Scientist: The target is phosphatidylinositol-4-phosphate 5-kinase from Fusobacterium, or possibly one domain of it: MFEVKVINLKEILFQNNKEFSGVYIEYFEDGLVKYECSYKNGIKNGIEWIYYPNEIVKEVRKYIKGELKSFEEYSQDFALIRSIEFKNDVKDKEIIWDKESDLETIHLYRKGKKIEEIKF

The starting minibinder is: RESVLDRFRRLSVERARQRGATSPEAMDRAADDFLASFERFAREFPEPVDAPEVARRQPELRRRHLDLLRQ

Computed backbone of the complex, before any changes:
């Protein structure tokens, strides 16, 4: 049995009352993977995968010892539509793709605050 | 430069590795799983070919813009 508990303002994943280490997977009703994340001692560590119902990747996040390092968002037609790099748990760089214009917008951050916006 | 196909093949390999796969055969199977998913998508969503092609090209366009920034 999996259970999430909040300890010291952190979400910790337990399996049978023990901090979980390994790959946790959730499924859609048809058996296709819906969610997958690697954990170490109840803390996200590795890659978190979120899927559309048709096996297409929707979101990908990378964690190192619970710290979010990167995020990618995809459309159902395989387009990368947003990419974020983090430093110290705050945004450092964000790239947004505008599907209509086929242009990219880049947001640059310092200490979590947007300092520049570049459009191509 | 990474194409949409290469990117999703790599993501499939990374997922297999996270699940504990270490053999070349397991990596080949992960790459093949992406191709099977792509073929299913094409069959289930027979829209004009441009939509999938645009999606496949967008990571390349993003890469070109980032390369320009580095110049």
């Amino acid at each position: 049995m999996f259970e999430v508990k909040v300890i010291n303002l952190k979400e910790i994943l337990f399996q049978n009352n023990k901090e979980f280490s390994g790959v946790y997977i959730e499924y859609f009703e048809d058996g296709l993977v819906k969610y997958e994340c690697s954990y170490k001692n109840g803390i996200k560590n590795g890659i978190e995968w979120i899927y559309y119902p048709n096996e297409i990747v929707k979101e990908v996040r990378k964690y190192i010892k619970g710290e979010l390092k990167s995020f990618e968002e995809y459309s159902q037609d395989f387009a990368l539509i947003r990419s974020i790099e983090f430093k110290n748990d705050v945004k450092d760089k964000e790239i947004i793709w505008d599907k209509e214009s086929d242009l990219e917008t880049i947001h640059l951050y310092r200490k979590g605050k947007k300092i520049e916006e570049i459009k191509f | 430069r990474e194409s949409v196909l290469d990117r999703f093949r790599r993501l499939s390999v990374e997922r297999a590795r996270q699940r504990g796969a270490t053999s070349p055969e397991a990596m080949d199977r992960a790459a093949d799983d992406f191709l099977a998913s792509f073929e299913r998508f094409a069959r289930e969503f027979p829209e004009p070919v441009d939509a999938p092609e645009v999606a496949r090209r967008q990571p390349e366009l993003r890469r070109r813009h980032l390369d320009l920034l580095r110049q």

All structures and binding effects here are predictions from modelled interfaces, with nothing measured. Would R63→F, in the binder's third helix, hurt how it sticks to the target?

Colleague: No, likely no real effect. An aromatic ring replaces a positive charge, but neither version settles into a reliable position on the target, so there are no contacts to compare. The starting design remains the incumbent.

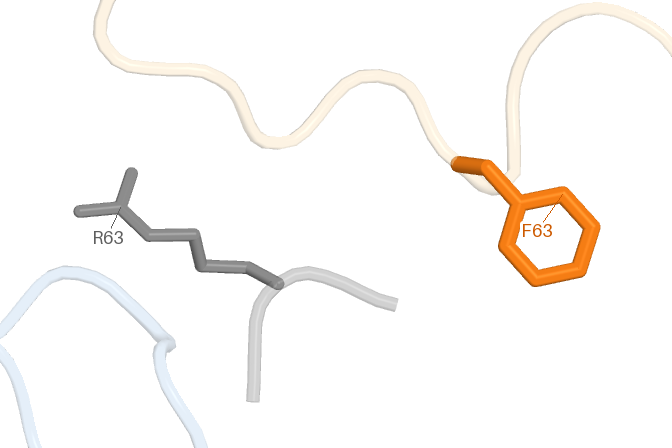
R63→F, with the old binder laid onto the new pose, shows the old side chain in gray and the new in orange; target residues would be blue, but none is close enough. Only one of the repeated predictions is pictured each time, with dashes for its possible hydrogen bonds; the text follows the consensus of the predictions, so the two can differ.

Scientist: Would a mutant with F41→N in helix 2 and R62→K in helix 3 improve on the incumbent?

Colleague: No, it's predicted to be a lateral change. One swap trades a ring for a small polar amide, and the other keeps a positive charge. The binder's placement stays uncertain, and neither swap is kept.

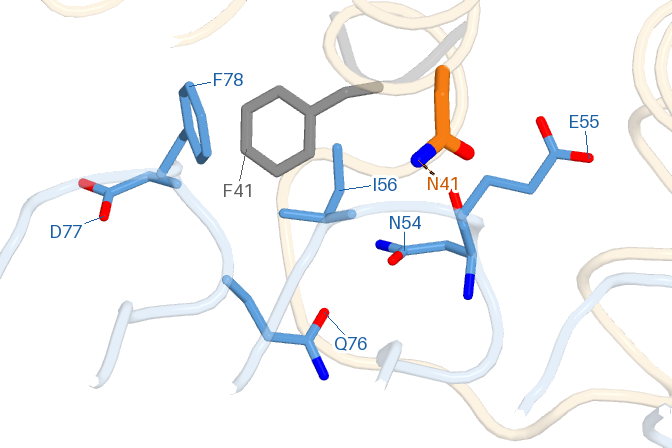
F41→N is shown with target residues including E55, I56, D77 and F78.

Scientist: Is the F45→H mutant, changed in the loop after helix 2, a weaker or stronger partner?

Colleague: Stronger, it appears from the prediction, and it becomes the incumbent. The binder now takes up a defined position, yet its H45 makes no consistent contact with the target. A smaller, more polar ring may suit the loop better, but the contacts don't explain the gain.

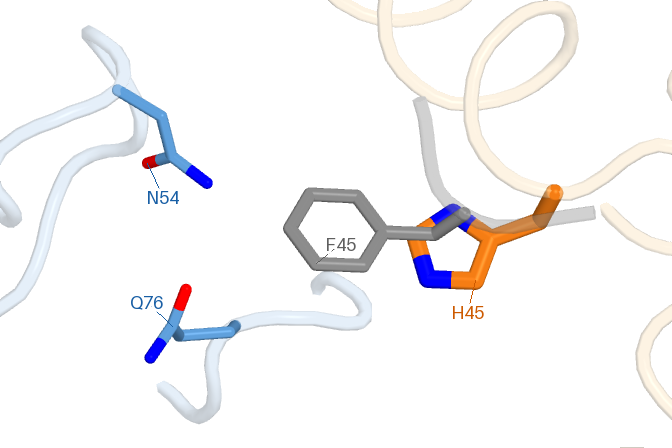
F45→H is shown with the target's N54 and Q76.

Scientist: Does pairing E14→Y in helix 1 with F38→Q in helix 2 make the binder less effective?

Colleague: Yes, it's predicted to be less effective. The binder's E14 rests against the target's I47 and W49 and forms a salt bridge with target K62. Tyrosine, being uncharged, keeps only the I47 contact. At binder position 38, glutamine still touches the target's F78, as phenylalanine does, and adds hydrogen bonds to the backbone of target E55 and V57. Losing the salt bridge may outweigh those, but the binder also sits differently, so neither swap can be singled out.

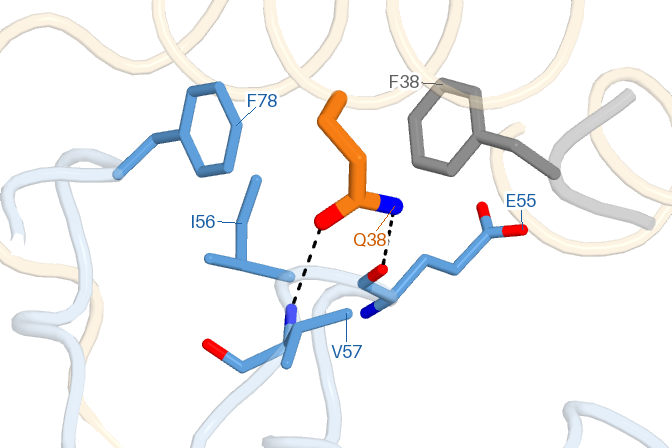
F38→Q is shown with the target's E55, I56, V57 and F78, the old binder laid onto the new pose.

Scientist: Does R7→Y, in helix 1, weaken or strengthen binding?

Colleague: It weakens predicted binding. The binder's R7 forms a salt bridge with the target's E72, and both lies against and hydrogen-bonds to target Y74. With tyrosine, the binder's placement becomes unreliable. Arginine's combination of reach and positive charge probably suits this patch of acid and aromatic ring.

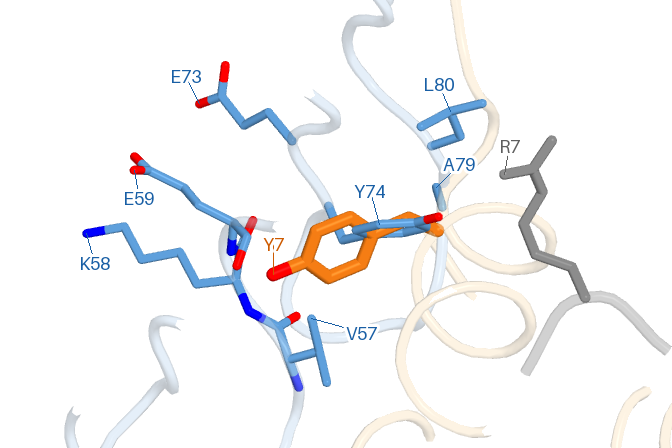
R7→Y, laid onto the earlier pose, is shown with target residues including E59, Y74 and L80.

Scientist: Would Q18→Y, further along helix 1, hurt how the binder sticks?

Colleague: Yes, it's predicted to hurt. The binder's Q18 nestles against the target's S38 and I47 and hydrogen-bonds to the backbone of I47. The tyrosine mutant has no dependable binding position. A backbone partner has little freedom to move, so a bulky ring probably can't reproduce the amide's fit.

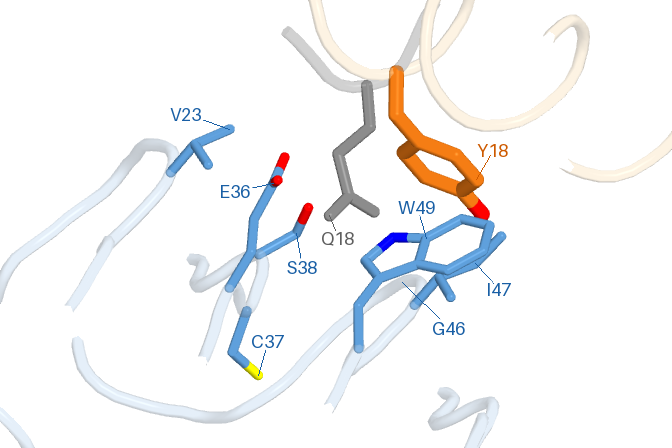
Q18→Y is shown with target residues including E36, S38, I47 and W49.

Scientist: Would trading the incumbent for a mutant with R7→W and Q18→I give us a better binder?

Colleague: No, the prediction is a large setback, with no clear docking position. Tryptophan lacks the charge that binder R7 offers the target's E72, and isoleucine's side chain can't hydrogen-bond to the backbone of target I47. Both losses plausibly matter, though their shares can't be separated.

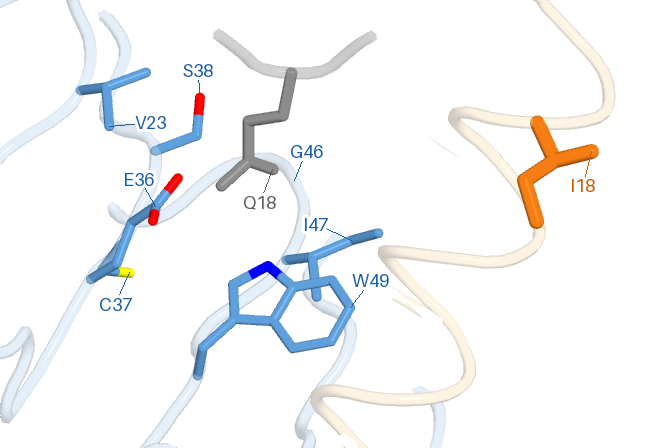
Q18→I, laid onto the earlier pose, is shown with target residues including S38, I47 and W49.

Scientist: With F41→N alone on the incumbent, is the binder a weaker or stronger partner?

Colleague: Apparently neither, as modelled. The binder's F41 lies against the target's D77 and F78, whereas asparagine only grazes target I56 and F78. The binder's R57 also loses contact with target W97 and D102. Those contacts seem dispensable in this design, but with no gain, the incumbent stays.

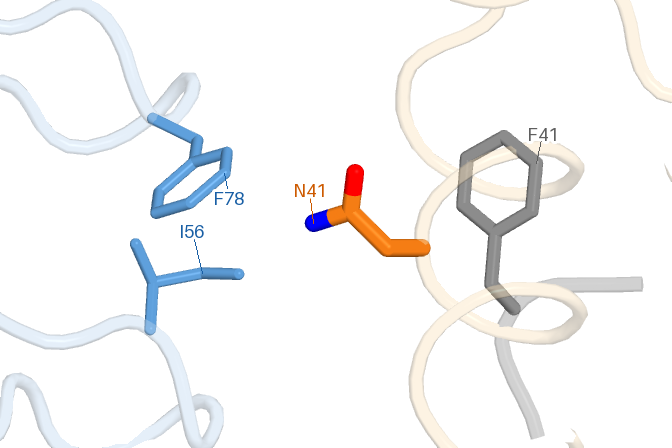
F41→N is shown with the target's I56 and F78, the old binder laid onto the new pose.

Scientist: Does R15→W, in helix 1, make the binder less effective?

Colleague: Yes, far less effective in the prediction. The binder's R15 lies along the target's W49 and hydrogen-bonds to target Y51. With tryptophan, the binder no longer docks convincingly. An aromatic patch doesn't necessarily want another ring: flexible arginine can cover one residue while reaching the other, which rigid tryptophan probably can't.

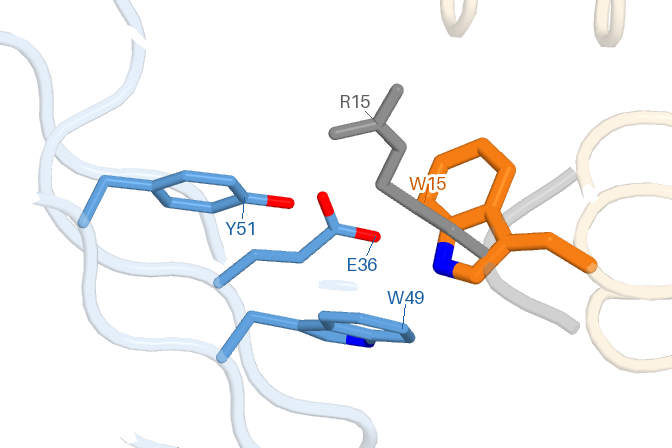
R15→W, laid onto the earlier pose, is shown with the target's E36, W49 and Y51.

Scientist: Do Q18→E and, in helix 3, R56→Q together weaken or strengthen binding?

Colleague: They're expected to weaken it, and the placement becomes uncertain. Glutamate has nearly the shape of the binder's Q18, but it can't donate a hydrogen bond and brings negative charge near the target's E36. Meanwhile the binder's R56 touches target D102 and forms a salt bridge with it, which neutral glutamine can't do. Either swap could be responsible.

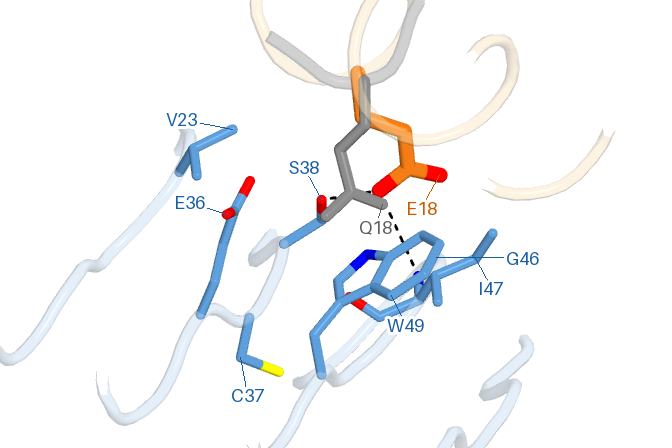
Q18→E is shown with target residues including E36, S38 and I47.

Scientist: Would F38→M hurt the binder's hold on the target?

Colleague: Yes, that's the prediction. The binder's F38 meets the target's F78 ring to ring, and with methionine no reliable arrangement emerges. Methionine is still hydrophobic, so the flat, rigid shape may be what counts in this incumbent.

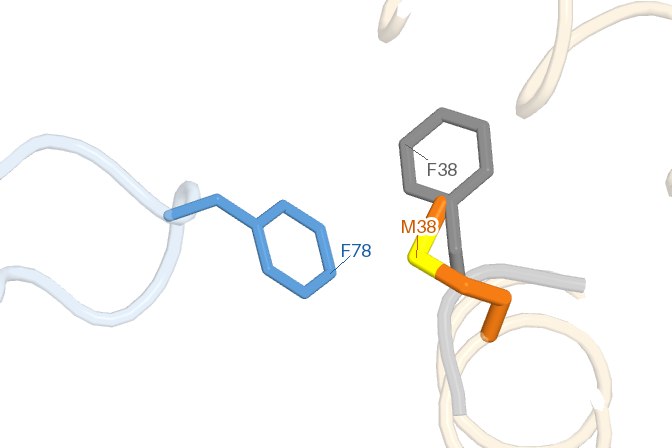
F38→M is shown with the target's F78.

Scientist: Would the F41→K mutant be an improvement on the incumbent?

Colleague: No, a predicted setback. The binder's F41 contacts the target's D77 and F78. Lysine might in principle pair with that aspartate, but the binder loses its defined position instead. Since asparagine is tolerated, losing the ring can't be the whole reason; a long, charged side chain may sit poorly beside F78.

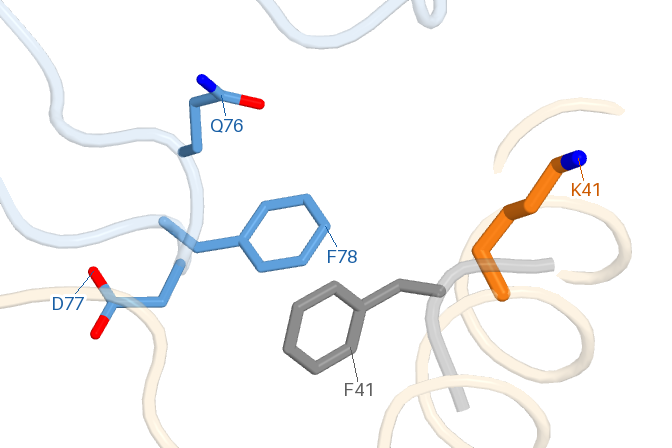
F41→K, laid onto the earlier pose, is shown with the target's Q76, D77 and F78.

Scientist: Is the Q18→H mutant a weaker or stronger partner?

Colleague: Weaker, it appears, with no trustworthy placement in the model. Histidine can donate and accept hydrogen bonds, but its ring holds those atoms in different places from glutamine. It probably can't match the fit against the target's S38 and the backbone of I47, so polarity alone seems insufficient.

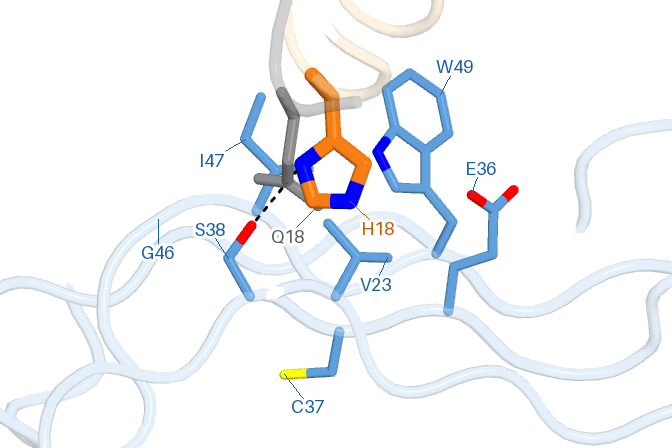
Q18→H is shown with target residues including S38, G46 and I47.

Scientist: Does combining F8→Y in helix 1 with P52→S in helix 3 make the binder less effective?

Colleague: No, it's predicted to be far more effective, and this mutant becomes the incumbent. The binder's F8 touches the target's Y74 and F78, while Y8 keeps only F78. Binder position 52 has no lasting target contact as either proline or serine. The binder shifts, its R7 loses the salt bridge to target E72, and its F34 and F38 leave target F78.

Scientist: What accounts for the gain, then?

Colleague: Those contact changes don't explain it. The added hydroxyl or the removal of a rigid proline might let the helices settle better, but neither swap is tested alone. Evidently the E72 salt bridge and the F38 contact aren't needed in the new arrangement.

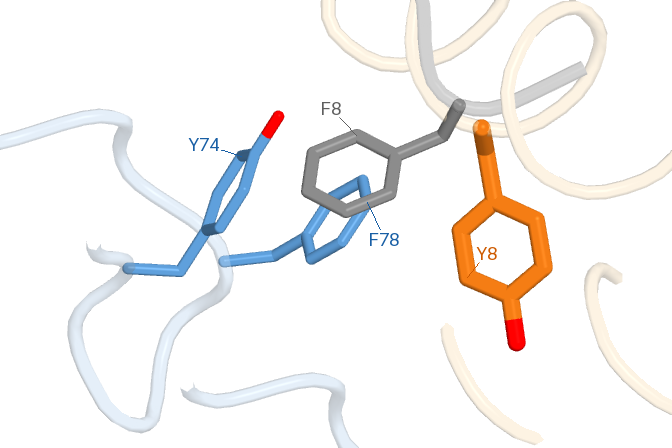
F8→Y is shown with the target's Y74 and F78.

Scientist: Do F41→L and, in helix 3, A51→G weaken or strengthen binding?

Colleague: They weaken it greatly in the prediction, and the docking becomes uncertain. The binder's F41 now lies against the target's I56, D77 and F78, a surface leucine may cover less well. The binder's A51 has no regular target contact, but glycine tends to loosen helices, so both swaps could contribute.

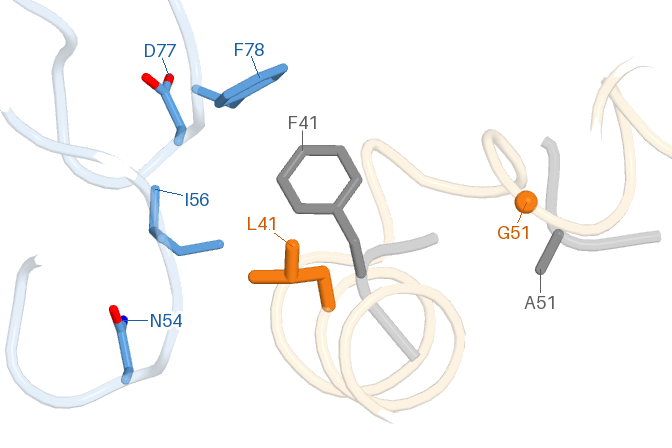
F41→L and A51→G, laid onto the earlier pose, are shown with the target's N54, I56, D77 and F78.

Scientist: Would P48→A, in the loop before helix 3, hurt how the binder sticks?

Colleague: No, it should help, according to the prediction, and this is the new incumbent. Neither residue makes a steady contact with the target. Elsewhere, the binder's E47 comes near the similarly charged target D77, and the binder's L11 loses contact with target Y74. Neither change looks helpful, so the benefit may be indirect, perhaps from freeing the loop's backbone.

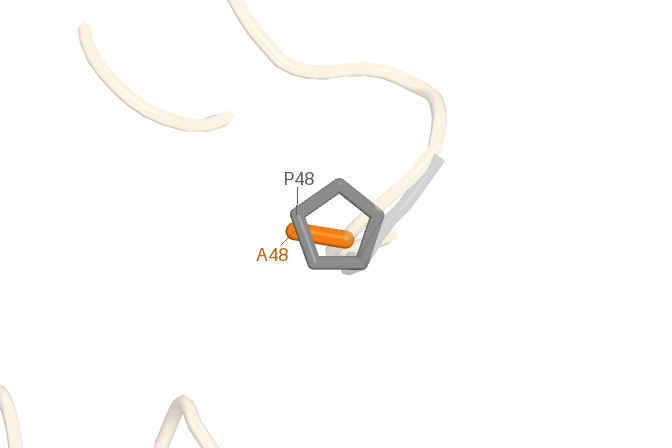
P48→A is shown with no target residue close enough to be drawn.

Scientist: Would replacing this incumbent with a mutant carrying only F41→L be an improvement?

Colleague: No, it's modelled as a setback. Leucine touches the target's I56 and F78 just as phenylalanine does, but its neighbours rearrange. The binder's H45 moves from target D77 to I56, its E47 presses against D77, and its E44 approaches target E55. Acids crowding acids could explain the loss, so keeping the same partners doesn't guarantee the same fit.

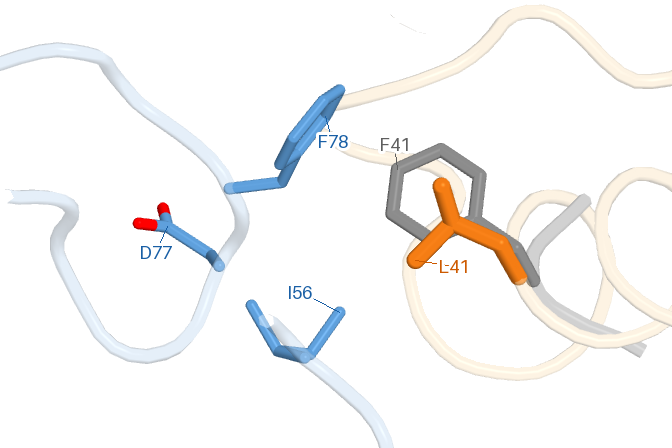
F41→L is shown with the target's I56, D77 and F78.

Scientist: Is the E47→D mutant, in that same loop, a weaker or stronger partner?

Colleague: Apparently neither, by prediction. The shorter acid no longer sits close to the target's D77. The binder's L11 also regains target Y74, and its R10 moves away from the like charge of target K62. However, the binder's E44 now nears target E55, so the changes may cancel. The incumbent stays.

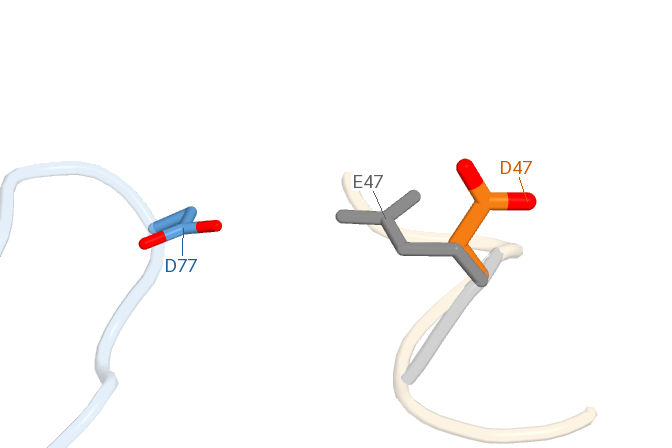
E47→D is shown with the target's D77.

Scientist: Does Q18→R make the binder less effective?

Colleague: Yes, much less effective, as computed. In this incumbent, the binder's Q18 hydrogen-bonds to the target's E36 and the backbone of I47, while resting against S38 and I47. Arginine might be expected to pair with E36, but it keeps only the side-on contact with I47. The binder's E14 also loses its salt bridge to target K62, which the easing of R10's repulsion from K62 doesn't make up for. Like the other replacements here, arginine seems unable to match glutamine's length and hydrogen-bonding geometry.

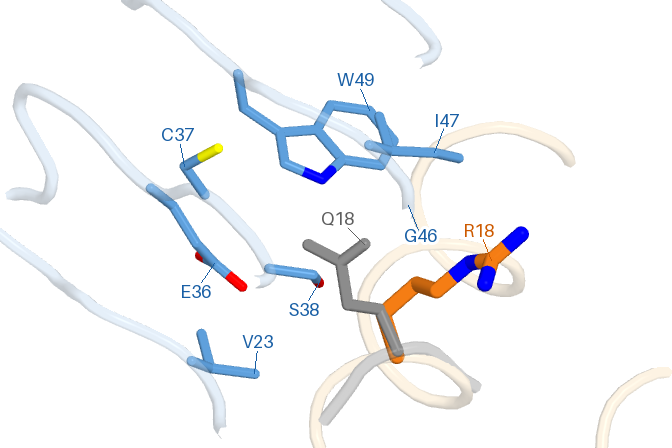
Q18→R is shown with target residues including E36, S38, I47 and W49.

Scientist: Which design comes out best overall?

Colleague: The one carrying F45→H, F8→Y, P52→S and P48→A. It has a confidently modelled interface and is predicted to bind far better than the start: RESVLDRYRRLSVERARQRGATSPEAMDRAADDFLASFERFAREHPEAVDASEVARRQPELRRRHLDLLRQ

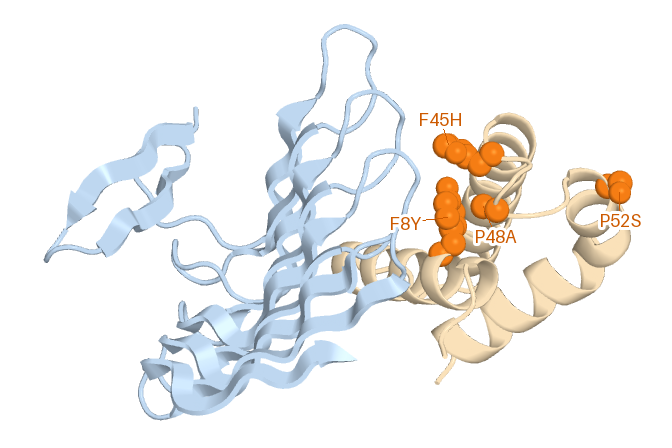
The final complex shows the target in pale blue, the binder in pale orange, and side chains that differ from the start as orange spheres.

Scientist: So what does this target want from a binder?

Colleague: The predictions favor a helix laid across the target's strands, with side chains that combine close packing and well-placed polar ends. In the binder's first helix, Q18 fits against target S38 and I47 and hydrogen-bonds to E36 and the I47 backbone. E14 lies on target I47 and W49 and pairs with K62, R15 spans W49 and Y51, and R19 pairs with E36. Toward the helix's start, the binder's V4, R7, Y8 and L11 gather around target F78, with R7 also reaching Y74 and L80.

From helix 2, the binder's R40 pairs with target E55, and F41 covers I56 and F78. Phenylalanine is favored there over leucine or lysine, though asparagine is tolerated in an earlier design. In the following loop, the binder's H45 rests on target D77. Changes with no direct contact can help too, as alanine in place of proline does at binder position 48.

The predictions argue against replacing the binder's Q18, or putting aromatic rings in place of its R7 and R15. They also suggest caution about crowding acids against the target's E55 and D77, although shortening the binder's E47 brings no net predicted gain.